Reading the interface between an antibody and a cupin protein

The target is a cupin domain-containing protein from Flavobacteriaceae, possibly one domain of a longer chain.

Target sequence: MKVYNFWRPIVISLIILLLFSCKSKNETKPTITTLLETSESWNGNQLPNYLKGKPEVTILKVVIPSKTKLAIHKHSVINAAVVLKGELSVITEQKDTLHIKTGDAFTEVVDTWHYGINNGNVPAELIVFYAGVEGVPNTTAKQVE

The binder is an antibody Fv with heavy (H:) and light (L:) variable domains.

Starting sequences: VH: EVQLQQSGAELVKPGASVKLSCTASGFTLRISNIHWVKQRPEQGLEWIGRIINMINKAKYDPKFQGKATITADTSSNTAYLQLSSLTSEDTAVYYCARAERKNYWGQGTTLTVSS VL: DIVLTQSQKFMSTSVGDRVSVTCKASQNVDNYFAWYQQKPGQSPKALIYSATYRSSGVPDRFTGSGSGTDFTLTISNVQSEDLAEYFCQQSSSNVFTFGGGTKLEIK

The site combines a loop region from Leu35 to Asn49 with strand residues between Asp96 and Phe106. Target residues carry no prefix, and numbering runs sequentially along each chain. All structures and binding outcomes here are computational estimates, and none has been measured. Each variant is built on and compared with the baseline, the best design so far.

1. Neither H:Ala99 in CDR-H3 nor L:Phe96 in CDR-L3 touches the target consistently. What follows from H:Ala99 to Leu with L:Phe96 to Trp?

Prediction: The pair is expected to enhance affinity and becomes the baseline. H:Leu99 makes no lasting contact, while L:Trp96 grazes Glu40 and Gln46. The larger side chains may fill space that supports the binding loops, but the contacts explain little.

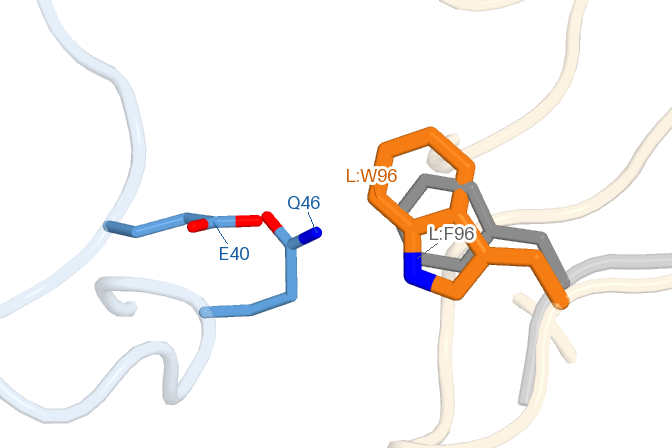
L:Phe96 to Trp beside Glu40 and Gln46, with the old side chain gray, the new one orange and target residues blue. The close-ups each come from a single predicted structure, whose polar contacts are dashed; the text goes by what most predictions agree on, which may be fewer bonds.

2. H:Ile52 in CDR-H2 rests against Asn43 and Gly44, and H:Glu100 in CDR-H3 brushes Glu37. L:Tyr32 in CDR-L1 lies against Gln46 and hydrogen-bonds to the Leu47 backbone. How does a variant with H:Ile52 to Ser, H:Glu100 to Asn and L:Tyr32 to Leu fare?

Prediction: It is predicted to be severely damaging and is dropped. No reliable binding arrangement emerges. Serine offers less packing surface and leucine cannot form tyrosine's hydrogen bond, so either loss could contribute.

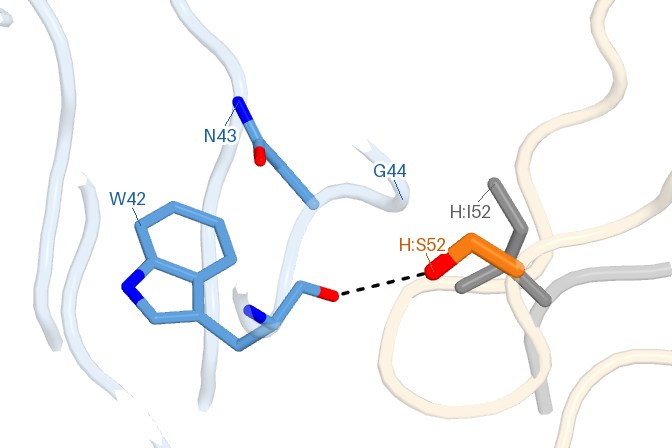
H:Ile52 to Ser near Trp42, Asn43 and Gly44.

3. H:Ile52 contacts Asn43 and Gly44, while L:Asn94 in CDR-L3 just reaches Asn45. What happens with H:Ile52 to Tyr and L:Asn94 to Ser?

Prediction: This variant comes out far behind in the prediction, and the baseline stands. The model cannot place the antibody with confidence. An aromatic ring may be too bulky against this loop, although the serine's effect cannot be separated.

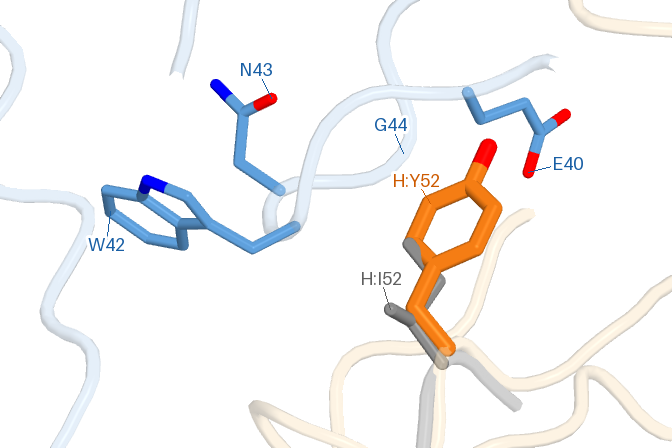
H:Ile52 to Tyr near Glu40, Trp42, Asn43 and Gly44.

4. H:Arg50 in CDR-H2 forms a salt bridge with Glu40 and a hydrogen bond to the Gly44 backbone, next to the H:Ile52 contact. The backbone of L:Ser91 in CDR-L3 bonds to Gln46. What is the effect of H:Arg50 to Leu, H:Ile52 to Leu and L:Ser91 to Thr?

Prediction: The set is expected to reduce affinity sharply and is discarded. H:Leu52 still covers Asn43 and Gly44, but H:Leu50 loses steady contact, L:Thr91 only skims Gln46, and H:Ile55 leaves Asn43. The lost polar anchors are a plausible cause.

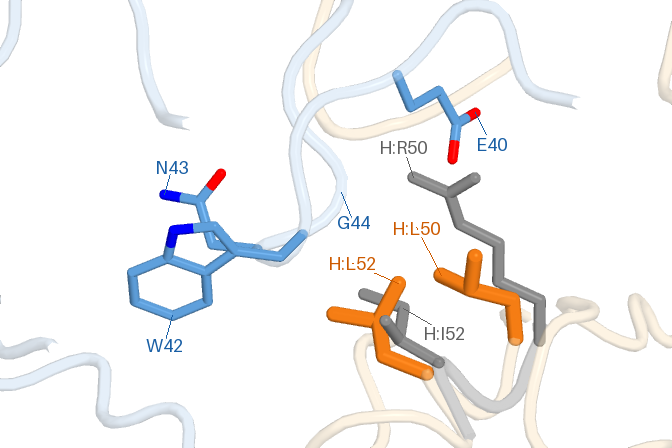
H:Ile52 to Leu and H:Arg50 to Leu near Glu40, Trp42, Asn43 and Gly44.

5. H:Ile55 in CDR-H2 nestles against Trp42, Asn43 and Leu98. In CDR-H3, H:Arg98 grazes Glu37, and H:Lys102 both packs and forms a salt bridge with it. How do H:Ile55 to Phe, H:Arg98 to Thr and H:Lys102 to Arg affect binding?

Prediction: They are predicted to impair binding greatly, so none is kept. H:Phe55 touches Trp42, Asn43, Asp96 and Thr97 but not Leu98. H:Arg102 retains the salt bridge, H:Thr98 loses contact, and H:Met54 gains Asp104. The H:Asn33–Glu40 and H:Arg50–Gly44 hydrogen bonds vanish, as does the H:Ile52–Asn43 contact, suggesting a shifted fit.

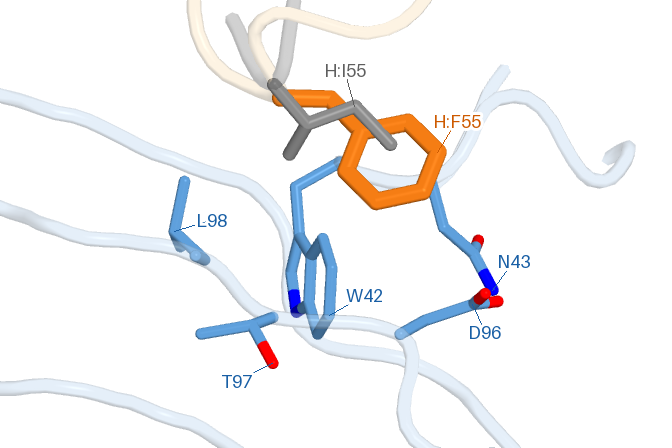
H:Ile55 to Phe among Trp42, Asn43, Asp96, Thr97 and Leu98.

6. H:Asn33 in CDR-H1 hydrogen-bonds to Glu40, and H:Lys57 in CDR-H2 forms a salt bridge with Asp96. What comes of H:Asn33 to Tyr with H:Lys57 to His?

Prediction: Modelled affinity falls steeply, and the baseline remains. No dependable complex is found. Tyrosine may crowd Glu40, while the shorter, mostly neutral histidine is probably a poor partner for Asp96.

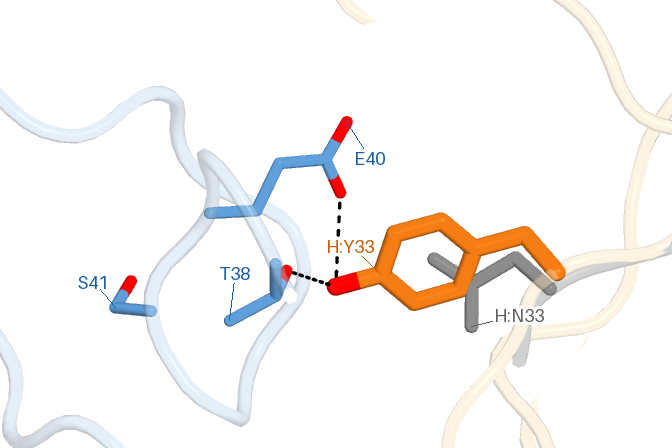
H:Asn33 to Tyr near Thr38, Glu40 and Ser41.

7. H:Ile52 sits against Asn43 and Gly44, and H:Arg101 in CDR-H3 makes a salt bridge to Glu37. Where do H:Ile52 to Gly and H:Arg101 to Tyr leave the design?

Prediction: The variant lands far behind in the prediction and is set aside. Its position on the target is uncertain. Glycine removes a packing side chain and tyrosine removes a positive charge, and either might destabilize the interface.

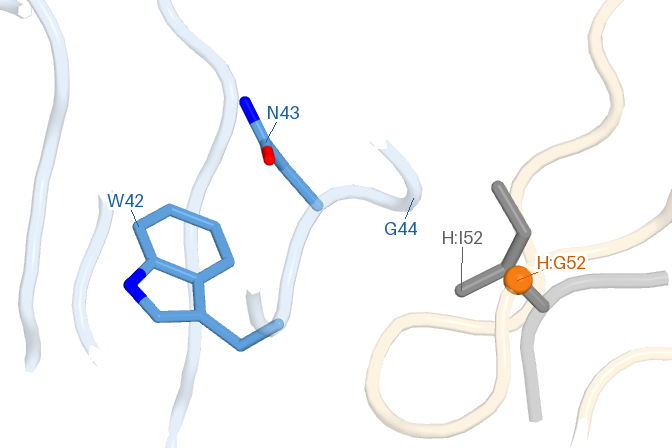
H:Ile52 to Gly near Trp42, Asn43 and Gly44.

8. H:Ile55 contacts Trp42, Asn43 and Leu98, and L:Ser91 bonds through its backbone to Gln46. What results from H:Ile55 to Tyr with L:Ser91 to Arg?

Prediction: The pair is predicted to be highly damaging and is not retained. The model settles on no convincing arrangement. Both side chains grow, perhaps beyond the room available.

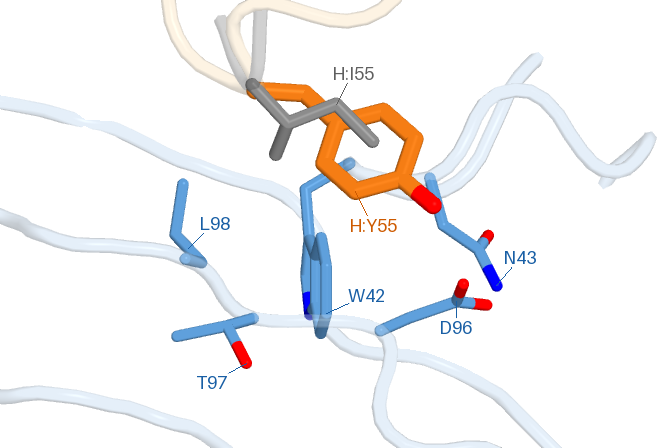
H:Ile55 to Tyr among Trp42, Asn43, Asp96, Thr97 and Leu98.

9. H:Glu100 lightly touches Glu37, as L:Asn94 does Asn45. What do H:Glu100 to Leu and L:Asn94 to Asp change?

Prediction: They are predicted to improve binding, and both join the baseline. H:Leu100 packs against Glu40 and Gln46, while L:Asp94 still brushes Asn45. Leucine plausibly adds surface contact and removes a negative charge from an acidic neighborhood. The gain comes even though H:Arg50 loses its salt bridge to Glu40.

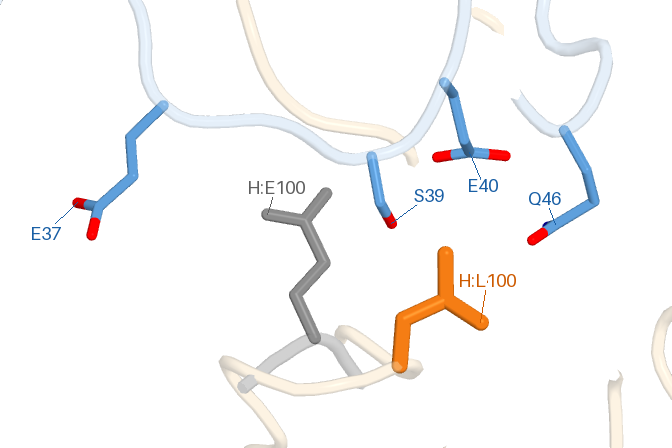
H:Glu100 to Leu near Glu37, Ser39, Glu40 and Gln46.

10. In CDR-H1, H:Arg30 forms a salt bridge with Asp104 and H:Ile31 grazes Leu35 and Leu36. L:Ser55 in CDR-L2 has no regular contact. How does the design respond to H:Arg30 to Lys, H:Ile31 to Lys and L:Ser55 to Gln?

Prediction: It comes out ahead in the prediction and becomes the baseline. H:Lys30 and L:Gln55 make no steady contact, but H:Lys31 hydrogen-bonds to the Leu35 backbone. Elsewhere, H:Lys59 gains a salt bridge to Asp96 and H:Lys102 a bond to the Glu37 backbone. These additions may outweigh the lost Asp104 pairing.

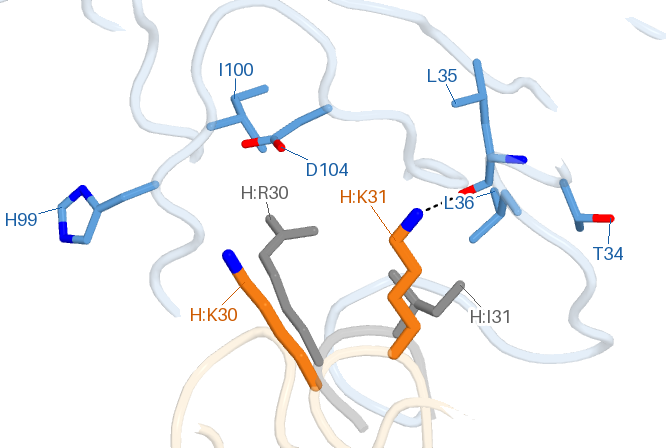
H:Ile31 to Lys and H:Arg30 to Lys near Leu35, Leu36, His99 and Asp104.

11. H:Ile55 now contacts Trp42, Asn43 and Asp96 through Leu98. H:Leu100 lies against Glu40 and Gln46, and H:Arg101 pairs with Glu37. What is the outcome of H:Ile55 to Arg, H:Leu100 to Gln and H:Arg101 to Tyr?

Prediction: A large drop in affinity is expected, so the baseline holds. No trustworthy placement is obtained. Two nonpolar packing residues turn polar and a salt-bridge partner disappears, any of which could be responsible.

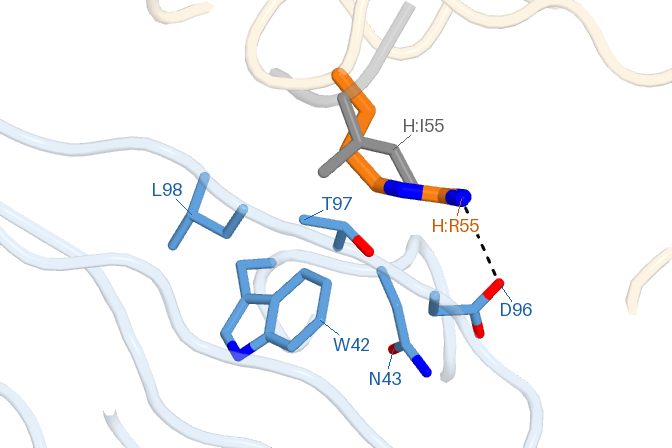
H:Ile55 to Arg among Trp42, Asn43, Asp96, Thr97 and Leu98.

12. H:Lys31 bonds to the Leu35 backbone, L:Asn31 in CDR-L1 hydrogen-bonds to Asn49, and L:Gln55 has no steady partner. What follows from H:Lys31 to Gln, L:Asn31 to Asp and L:Gln55 to Val?

Prediction: The trio is predicted to impair binding and is left behind. H:Gln31 preserves its bond and L:Val55 remains without contact, but L:Asp31 only grazes Asn49. The H:Lys102–Glu37 and L:Tyr32–Leu47 backbone bonds are also lost. Those losses, or added net negative charge facing an acidic site, may explain the decline.

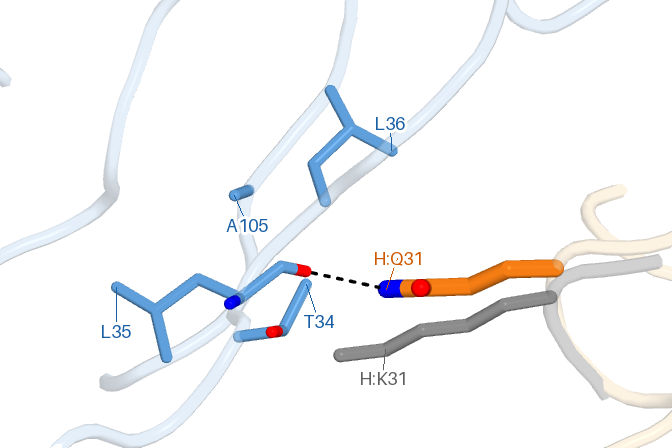
H:Lys31 to Gln near Thr34, Leu35, Leu36 and Ala105.

13. L:Tyr32 rests on Gln46 and bonds to the backbones of Leu47 and Asn49, while L:Asp94 brushes Asn45. How do L:Tyr32 to Arg and L:Asp94 to Gly compare with the baseline?

Prediction: They are expected to reduce affinity and are not adopted. L:Arg32 keeps the Gln46 and Leu47 contacts but misses Asn49. L:Gly94 loses touch, and H:Lys102 gives up its Glu37 backbone bond. Flexible arginine may be only a partial substitute for the rigid ring.

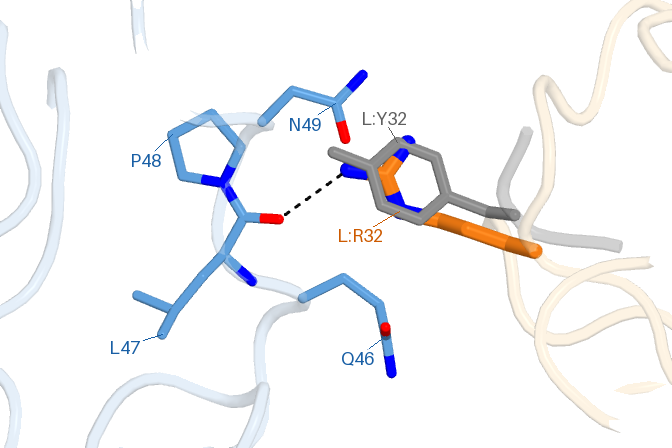
L:Tyr32 to Arg beside Gln46, Leu47, Pro48 and Asn49.

14. H:Met54 in CDR-H2 packs against Trp42, Leu98 and Phe106. Neither H:Lys30 nor L:Val95 in CDR-L3 has a lasting contact. What happens with H:Lys30 to Arg, H:Met54 to Arg and L:Val95 to Pro?

Prediction: The combination is predicted to be advantageous and is carried forward. H:Arg54 leaves Trp42, stays against Leu98 and Phe106, and adds a hydrogen bond to the Ala105 backbone. Its long chain probably mimics methionine while its tip supplies the bond. H:Arg30 and L:Pro95 make no steady contact, though proline could stiffen its loop. H:Lys31 loses its Leu35 bond.

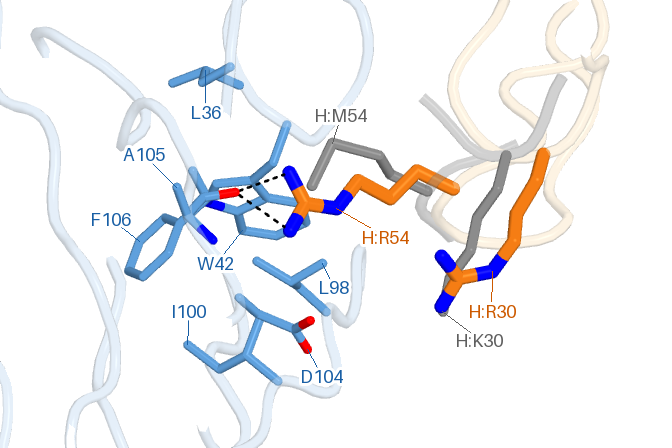
H:Met54 to Arg and H:Lys30 to Arg near Leu36, Trp42, Leu98, Asp104, Ala105 and Phe106.

Variant 14 is the best design overall, with a confidently modelled interface and predicted binding far better than at the start. It carries H:Lys31, H:Arg54, H:Leu99, H:Leu100, L:Gln55, L:Asp94, L:Pro95 and L:Trp96, and H:Arg30 is back as it began.

Final sequences: VH: EVQLQQSGAELVKPGASVKLSCTASGFTLRKSNIHWVKQRPEQGLEWIGRIINRINKAKYDPKFQGKATITADTSSNTAYLQLSSLTSEDTAVYYCARLLRKNYWGQGTTLTVSS VL: DIVLTQSQKFMSTSVGDRVSVTCKASQNVDNYFAWYQQKPGQSPKALIYSATYRQSGVPDRFTGSGSGTDFTLTISNVQSEDLAEYFCQQSSSDPWTFGGGTKLEIK

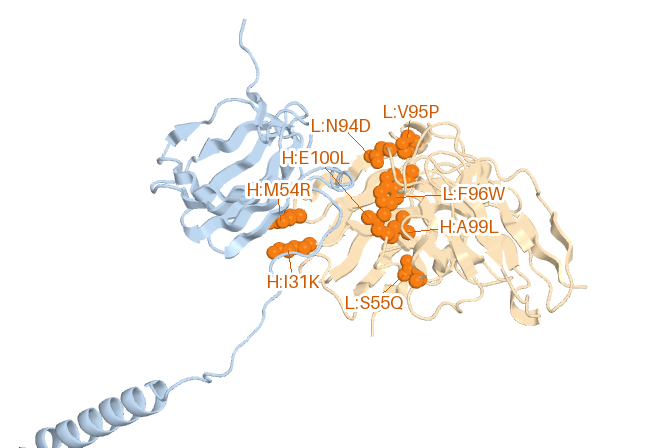
The final complex, with the target pale blue, the binder pale orange and side chains that differ from the start as orange spheres.

What does this target want from a binder? Every variant combines mutations, so single-position preferences are inferences. The predictions favor aliphatic packing from H:Ile52 on Asn43 and Gly44, H:Ile55 between Trp42 and Leu98, and H:Leu100 on Glu40 and Gln46. At H:54 they favor a long side chain that covers Leu98 and Phe106 and reaches the Ala105 backbone.

They also favor positive charge facing the acids: H:Lys57 and H:Lys59 at Asp96, and H:Arg101 and H:Lys102 at Glu37. Hydrogen bonds secure the target loop, from H:Asn33 to Glu40, H:Arg50 to Gly44, L:Ser91 to Gln46, L:Asn31 to Asn49, and L:Tyr32 to Leu47 and Asn49.

The predictions argue against shrinking H:52, putting aromatic rings at H:33, H:52 or H:55, enlarging L:91, replacing L:Tyr32, or removing the positive charges at H:57 and H:101.